# An antibody Fv against a DUF2019 protein from Blautia

A glutamine sits in a short loop between helices at this site on a DUF2019 domain-containing protein from Blautia, with a patch rich in lysine and arginine nearby. All structures and outcomes described here were computed, and none was measured.

Target sequence, possibly a single domain: MKSSSRELDDKFLSSGQENIRLAIALERFFELCPQDGALYGQYRDYLKKRFRPAMEKLIRARETENVKVLFGLAEVTSVQMDELLALAQKYGNTECVLWLLSKKEEQFGFGGKDMEL

Starting Fv: VH: DVQLQESGPSLVKPSQTLSLTCSVTGDSITSDFWSWIRKFPGNRLEYMGYVFDDEDTNYNPSLKSRISITRDTSKNQYYLDLNSVTTEDTATYYCANEEGEYWGQGTLVTVSA VL: DIVLTQSPATLSVTPGNSVSLSCRASQSVGDYLHWYQQKSHESPRLLIKYAETLESGIPSRFRGRGRGTRFRLSINSVETEDFGMYFCQQPSNNALTFGGGTKLEIK

Structure prediction before any mutation:
Amino acid sequence: MKSSSRELDDKFLSSGQENIRLAIALERFFELCPQDGALYGQYRDYLKKRFRPAMEKLIRARETENVKVLFGLAEVTSVQMDELLALAQKYGNTECVLWLLSKKEEQFGFGGKDMEL
Amino acid sequence: DVQLQESGPSLVKPSQTLSLTCSVTGDSITSDFWSWIRKFPGNRLEYMGYVFDDEDTNYNPSLKSRISITRDTSKNQYYLDLNSVTTEDTATYYCANEEGEYWGQGTLVTVSA
Amino acid sequence: DIVLTQSPATLSVTPGNSVSLSCRASQSVGDYLHWYQQKSHESPRLLIKYAETLESGIPSRFRGRGRGTRFRLSINSVETEDFGMYFCQQPSNNALTFGGGTKLEIK
């Protein structure tokens, strides 16, 4: 039986268990928009604070559109970019690798190592 | 394959601080939430708390005044400090990720004069 | 805190027979209930998460059921490697708690 959106949101707000909250946030956040007010902001802020484990779960699950959305909410540093590329390679997510490389070129330019993928 | 290993003293005197280290190999500790659990004589398990970074810890309320869980990402280790121990803190201490997928082997710590 | 009460405390069974272990929560935990096995001299091993989801690598003879305050772990056709302690755990709120355990032993 699938929990309702209200039940999920209530559990997210009340639970202190991080993997439960992260799983709920990764399901619910992408169903909301800024017009959903404070709830949207709470999920957004949570995912930004949990950026590395959130991105890892999305990359592993091949949720590429959600990877792009969350990437766009953060100001990813050069170091974080390389970490995300390593995660995408670890999980064999070629689509994500290619997208991340294009974003790396746009934001930072390429070094010689990037061309040897 | 992620592996966890507890290390630290096996004997601690009452009123001292119990300090343990969990060494994580096979993955970065920044990718998960890392916990300490202990098992008392008589097979009772107690969840002690977890760490993600310095501001994002969650401790068992019964231990909150005495416990600190910290991490060092450069060493890929996280730590348990339990202050003011008594003989009632004698237990086998486990490190594990929060979801319970990976566990250390456990280390017995005896608190005795 | 949410108290988890496991019964029976000890369950003796002949290999090949089936058993059912009980876990009761003092207040509703929804489906936020996990089951662990712990054999002598080993670390706990996660068997079932969220009441009914079998963890990867766990034999299909293990089955979890329940929601709210009443949960059961079933082992169909117990094998000799199944003997040991079984714990339920709720990850529903800040004060994570374990049940007192059921010892499964050879009859």

Numbering is sequential along each chain. Binder residues carry VH or VL, and the rest belong to the target. Initially, VH faced E18, N19 and the charged stretch from R50 to E56, while VL covered K11, Q17 and I20.

## Mutant 1

For the VL edits H to Y at position 34, S to H at position 92 and L to Y at position 96, the predicted binding verdict was unfavorable. VL S92 had hydrogen-bonded to K11, VL L96 had grazed Q17, and VL H34 had made no steady contact. The mutant had no reliable pose, so crowding by the larger rings was only a guess.

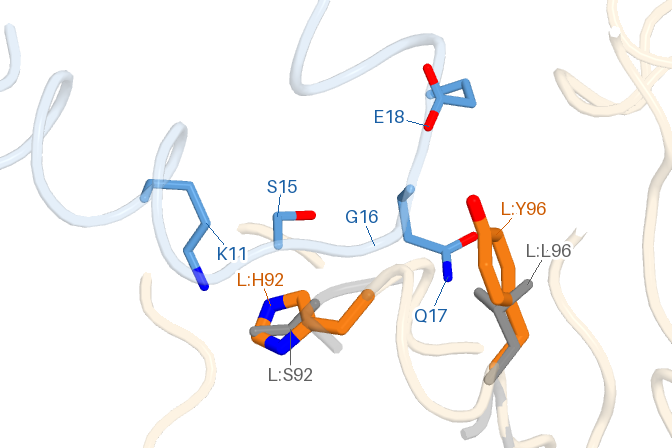
VL S to H at position 92 and L to Y at position 96, overlaid on the earlier pose near K11 and Q17, with old side chains gray, new ones orange and target residues blue. Throughout, dashed lines are the polar contacts of just the one model drawn; only those that persist from model to model count as bonds in the text.

## Mutant 2

The mutant with F to Y at position 52 of VH showed a computed loss in affinity. The CDR-H2 phenylalanine had rested against R50 and P53. Tyrosine adds only a hydroxyl, and with no dependable pose the loss went unexplained.

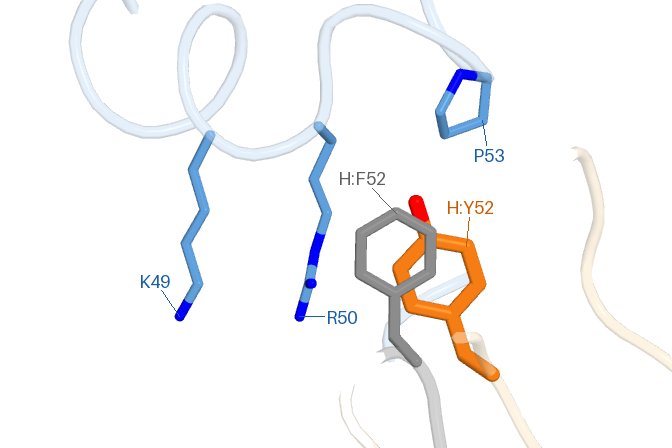
VH F to Y at position 52, with K49, R50 and P53.

## Mutant 3

Changing L to Y at position 96 of VL, this time alone, was predicted to hurt binding badly. The CDR-L3 leucine had only brushed Q17, and the mutant could not be placed with confidence. Both mutants carrying this tyrosine fared poorly, suggesting little room beside the target loop.

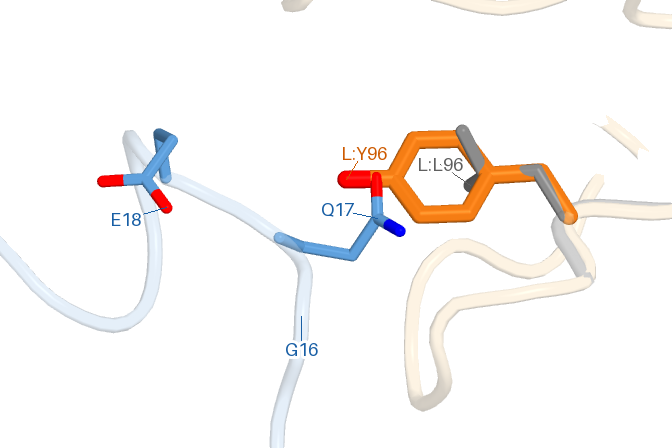
VL L to Y at position 96, overlaid on the earlier pose beside G16, Q17 and E18.

## Mutant 4

Introduced into the running best, Y to I at position 50 of VL produced a large predicted loss in binding. The CDR-L2 tyrosine had lain against I20. Losing that packing may have mattered in this background, but no trustworthy pose emerged to confirm it.

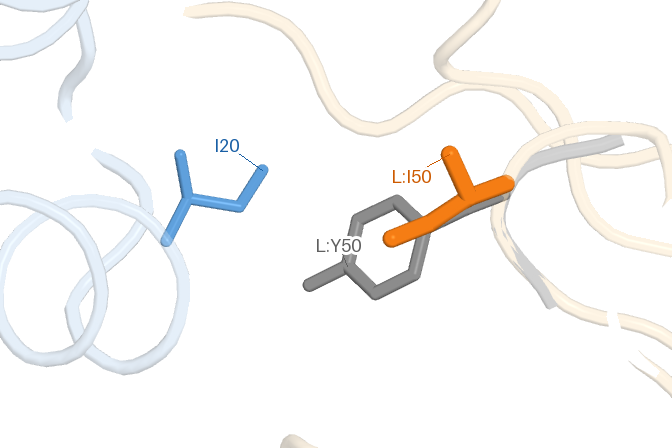
VL Y to I at position 50, overlaid on the earlier pose next to I20.

## Mutant 5

By the model's reckoning, E to D at position 99 of VH gave a weaker binder than the running best. The CDR-H3 glutamate had packed against N19, and the mutant's pose was uncertain. Aspartate keeps the charge but is a methylene shorter, so reach may have mattered.

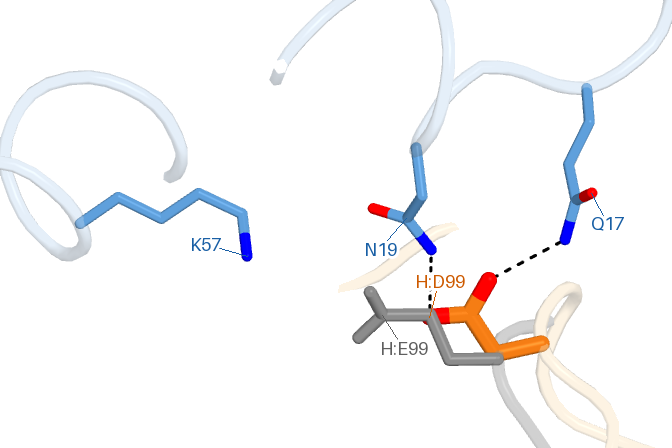
VH E to D at position 99, with Q17, N19 and K57.

## Mutant 6

For T to D at position 30 of VH with N to H at position 93 of VL, the predicted verdict was favorable, and both were carried forward. VH D30 packed against R52, where threonine had made a hydrogen bond. VL H93 brushed K11 and G16, where asparagine had had no steady partner. An acid beside an arginine was a plausible benefit, though neither edit was tested alone.

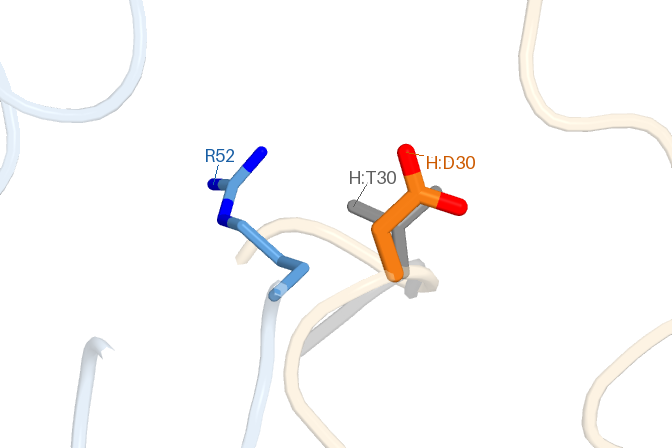
VH T to D at position 30, beside R52.

## Mutant 7

The mutant with E to D at position 101 of VH and Y to I at position 50 of VL showed a computed gain in affinity and became the running best. Neither acid at VH 101 touched the target steadily, and VL I50 only skimmed I20, where tyrosine had packed. These contacts did not explain the gain. The same isoleucine had fared badly in mutant 4, so its effect apparently depended on the surrounding sequence.

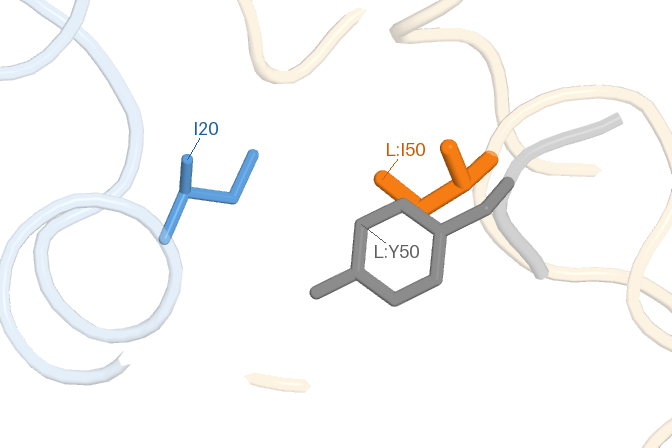
VL Y to I at position 50, beside I20.

## Mutant 8

Changing P to A at position 91 of VL was predicted to help binding, and the edit was kept. Alanine preserved the backbone-to-backbone hydrogen bond and packing with Q17 but lost proline's contact with I20. VL L96 also lost its packing against G16. Since contacts were only lost, the benefit may have come from a less constrained CDR-L3 backbone.

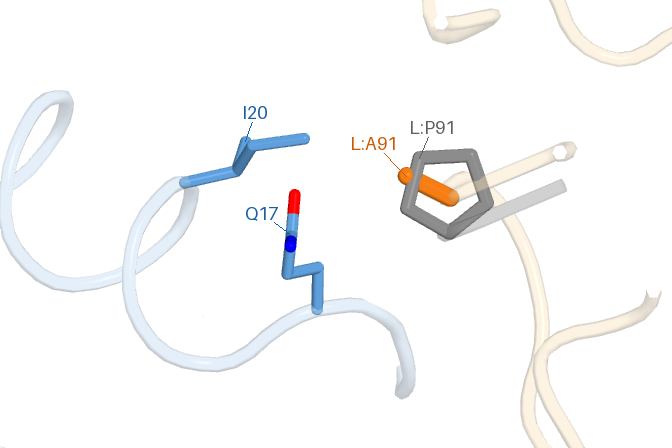
VL P to A at position 91, with Q17 and I20.

## Mutant 9

Introduced together, G to K at position 26 of VH and A to V at position 91 of VL produced essentially no net change in predicted binding, and neither was kept. VH K26 grazed K90, as glycine had. VL V91 held Q17 as before and regained I20, again suggesting that touching I20 from here was worth little, unless the lysine masked a gain.

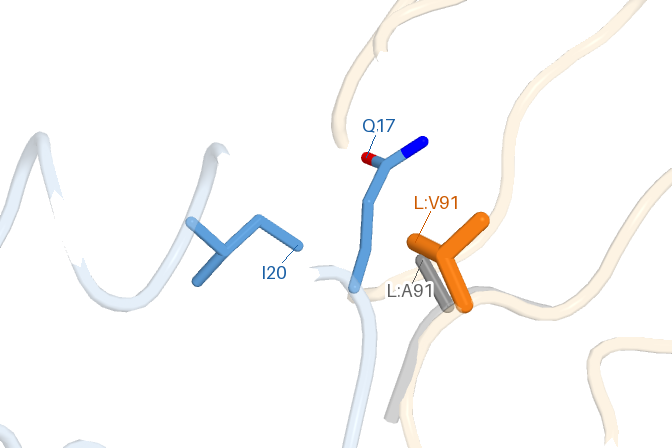
VL A to V at position 91, with Q17 and I20.

## Mutant 10

By the model's reckoning, F to N at position 33 of VH gave a much weaker binder. The CDR-H1 ring had packed against E18, N19 and R50, which asparagine scarcely reached. Neighboring hydrogen bonds rearranged, and VH F52 lost P53. A broad ring spanning these side chains was probably something a small amide could not replace.

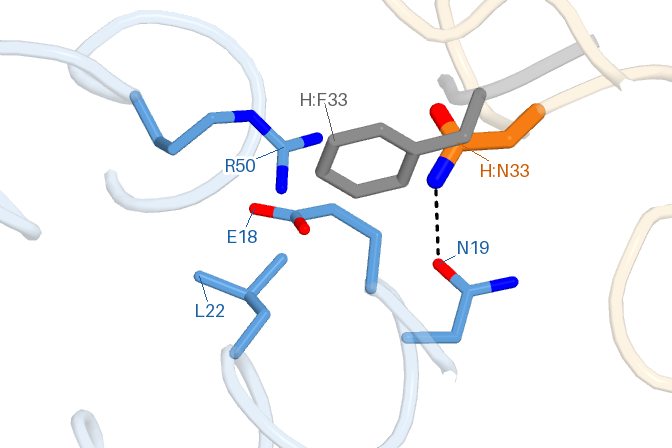
VH F to N at position 33, with E18, N19, L22 and R50.

## Mutant 11

For E to N at position 98 of VH with S to Y at position 92 of VL, the predicted verdict was strongly unfavorable. VH E98 had packed against Q17 and E18 and hydrogen-bonded along Q17, E18 and N19, while VL S92 had bonded to K11. No reliable pose remained, and either the shorter amide or the bulky ring could have been responsible.

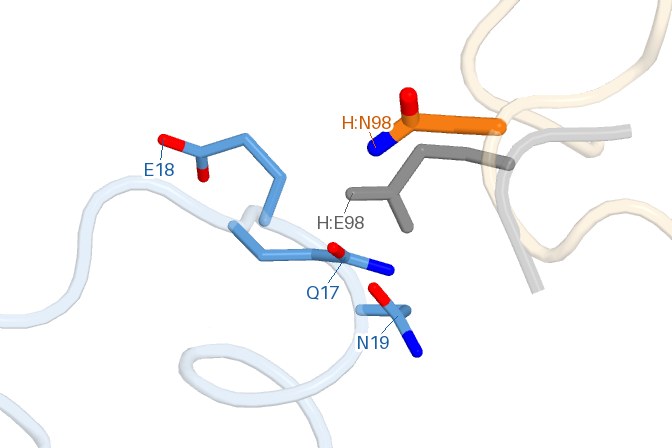
VH E to N at position 98, with Q17, E18 and N19.

## Mutant 12

The VH mutant with S to D at position 31, D to Q at position 32 and D to I at position 56 showed a large computed loss in affinity. VH S31 had hydrogen-bonded to R52 and E56, VH D32 had skimmed N19 and P53, and VH D56 had formed a salt bridge with R50. Placing an acid near E56 or removing one from R50 could have hurt, but the uncertain pose left the cause open.

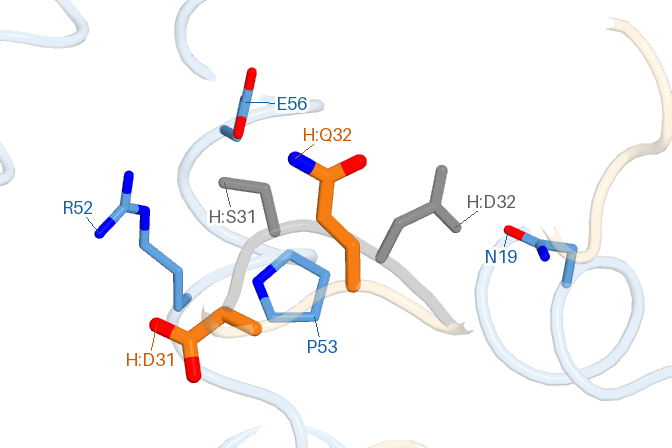
VH S to D at position 31 and D to Q at position 32, overlaid on the earlier pose near N19, R52, P53 and E56.

## Mutant 13

Changing S to L at position 31 and F to Y at position 52 of VH, along with S to T at position 92 of VL, was predicted to help binding, and all three were kept. VH L31 traded serine's hydrogen bonds for packing against R52, E56 and L87. VH Y52 still lay on R50 and P53, and VL T92 kept only the backbone bond to K11. VH D30 gained a salt bridge with R52, and VH D27 no longer sat close to the like-charged E56. Leucine's nonpolar contact was an attractive explanation, since the tyrosine alone had hurt earlier, but it was never isolated.

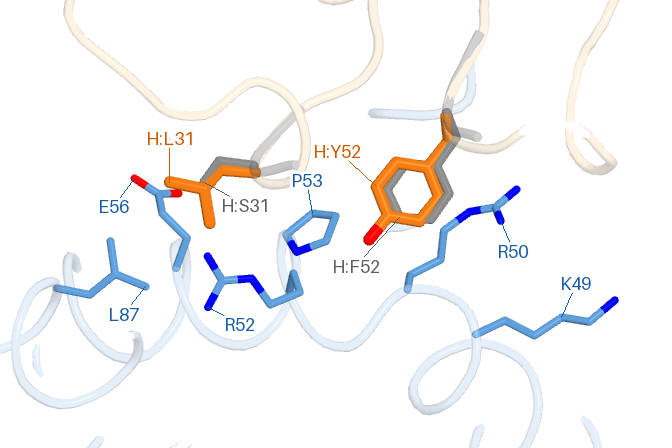
VH S to L at position 31 and F to Y at position 52, with R50, R52, P53, E56 and L87.

## Mutant 14

Introduced into the running best, L to R at position 31 of VH and Y to I at position 32 of VL produced a large predicted loss in binding. VH R31 formed a salt bridge with E56 but gave up L87 and approached the positive R52 and K90. VL I32 kept tyrosine's contacts with K11 and I20 and added S15. VH F33 meanwhile lost N19, L22 and P53. Repulsion and that lost packing may have outweighed the gains, though the edits could not be separated.

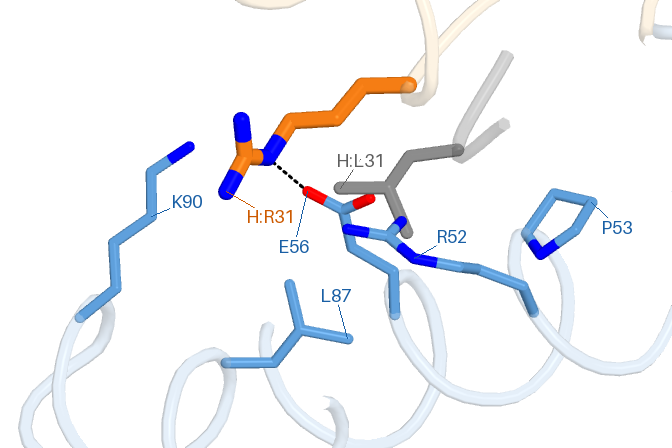
VH L to R at position 31, with R52, E56, L87 and K90.

## Mutant 15

By the model's reckoning, Y to N at position 50 of VH gave a stronger binder, which became the running best. Tyrosine had packed against and hydrogen-bonded to E18, whereas asparagine made no steady contact. VH Y52 exchanged P53 for E18 and VH D30 gained packing on R52, but VH D56 lost its salt bridge to R50 and VH E98 lost a bond to N19. Removing bulk perhaps let CDR-H2 settle better, though the contacts gave no clear explanation.

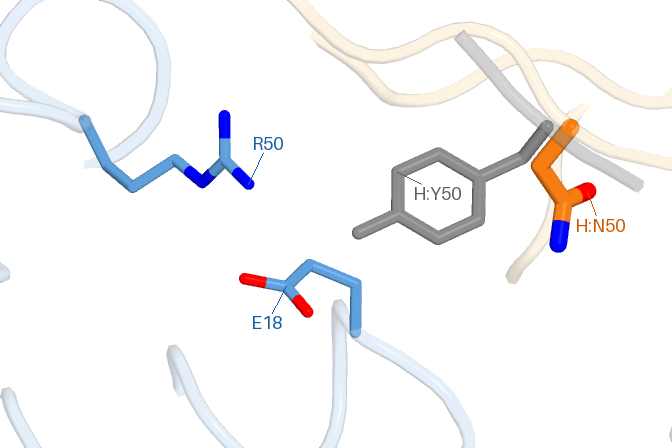
VH Y to N at position 50, with E18 and R50.

## Mutant 16

For E to Q at position 98 of VH, the predicted verdict was unfavorable. Glutamine reproduced glutamate's contacts with Q17, E18 and N19, while VL gained and lost bonds around K11, S15 and G16. The missing charge was the likely cause, since a carboxylate suits backbone NH groups at the start of a helix. That reading also fitted mutant 11.

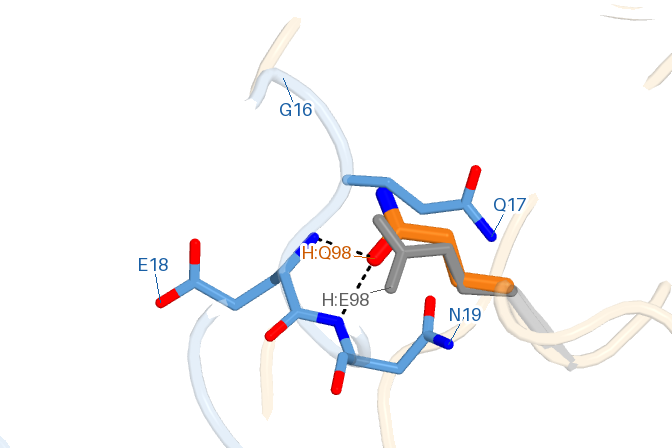
VH E to Q at position 98, with G16, Q17, E18 and N19.

## What the target wants

The best design was mutant 15, which had a confidently modelled interface and was predicted to bind far better than the start. It carried VH D30, L31, N50, Y52 and D101, with VL I50, A91, T92 and H93.

Final Fv: VH: DVQLQESGPSLVKPSQTLSLTCSVTGDSIDLDFWSWIRKFPGNRLEYMGNVYDDEDTNYNPSLKSRISITRDTSKNQYYLDLNSVTTEDTATYYCANEEGDYWGQGTLVTVSA VL: DIVLTQSPATLSVTPGNSVSLSCRASQSVGDYLHWYQQKSHESPRLLIKIAETLESGIPSRFRGRGRGTRFRLSINSVETEDFGMYFCQQATHNALTFGGGTKLEIK

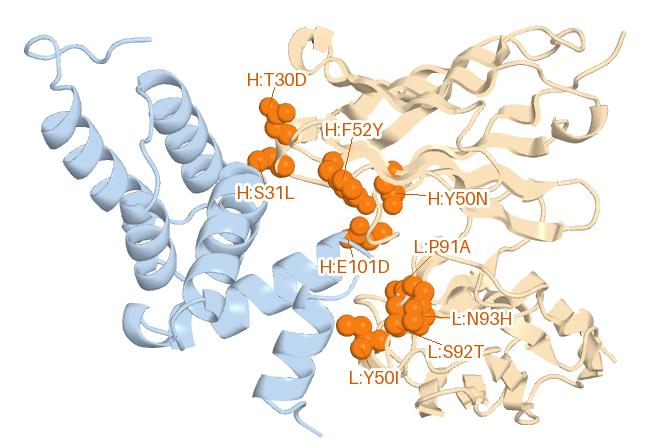
The final complex, with the target pale blue, the binder pale orange and side chains that differ from the start as orange spheres.

The predictions favor a glutamate at VH 98 against the backbone of E18 and N19, and a broad ring at VH 33 spanning E18, N19, L22, R50 and P53. Q17 was enclosed by VL H34, Q89, A91 and L96, where the models favor alanine over proline at 91 and leucine over tyrosine at 96. VL Y32 covered K11 and I20.

On the basic patch, the favored design set acids against K90 (VH D27), R52 (VH D30), K49 and R50 (VH D53, D54 and D56) and K57 (VH E99), although most were not tested singly. It also placed a nonpolar side chain at VH 31, reaching L87, and a small one at VH 50.

The predictions argue against neutralizing VH E98, shortening VH E99 or shrinking VH F33. More tentatively, they discourage charge at VH 31 and rings at VL 92. The edits at VL 50 and VH 52 lost alone but succeeded later in combination, so each needs judging in its own background.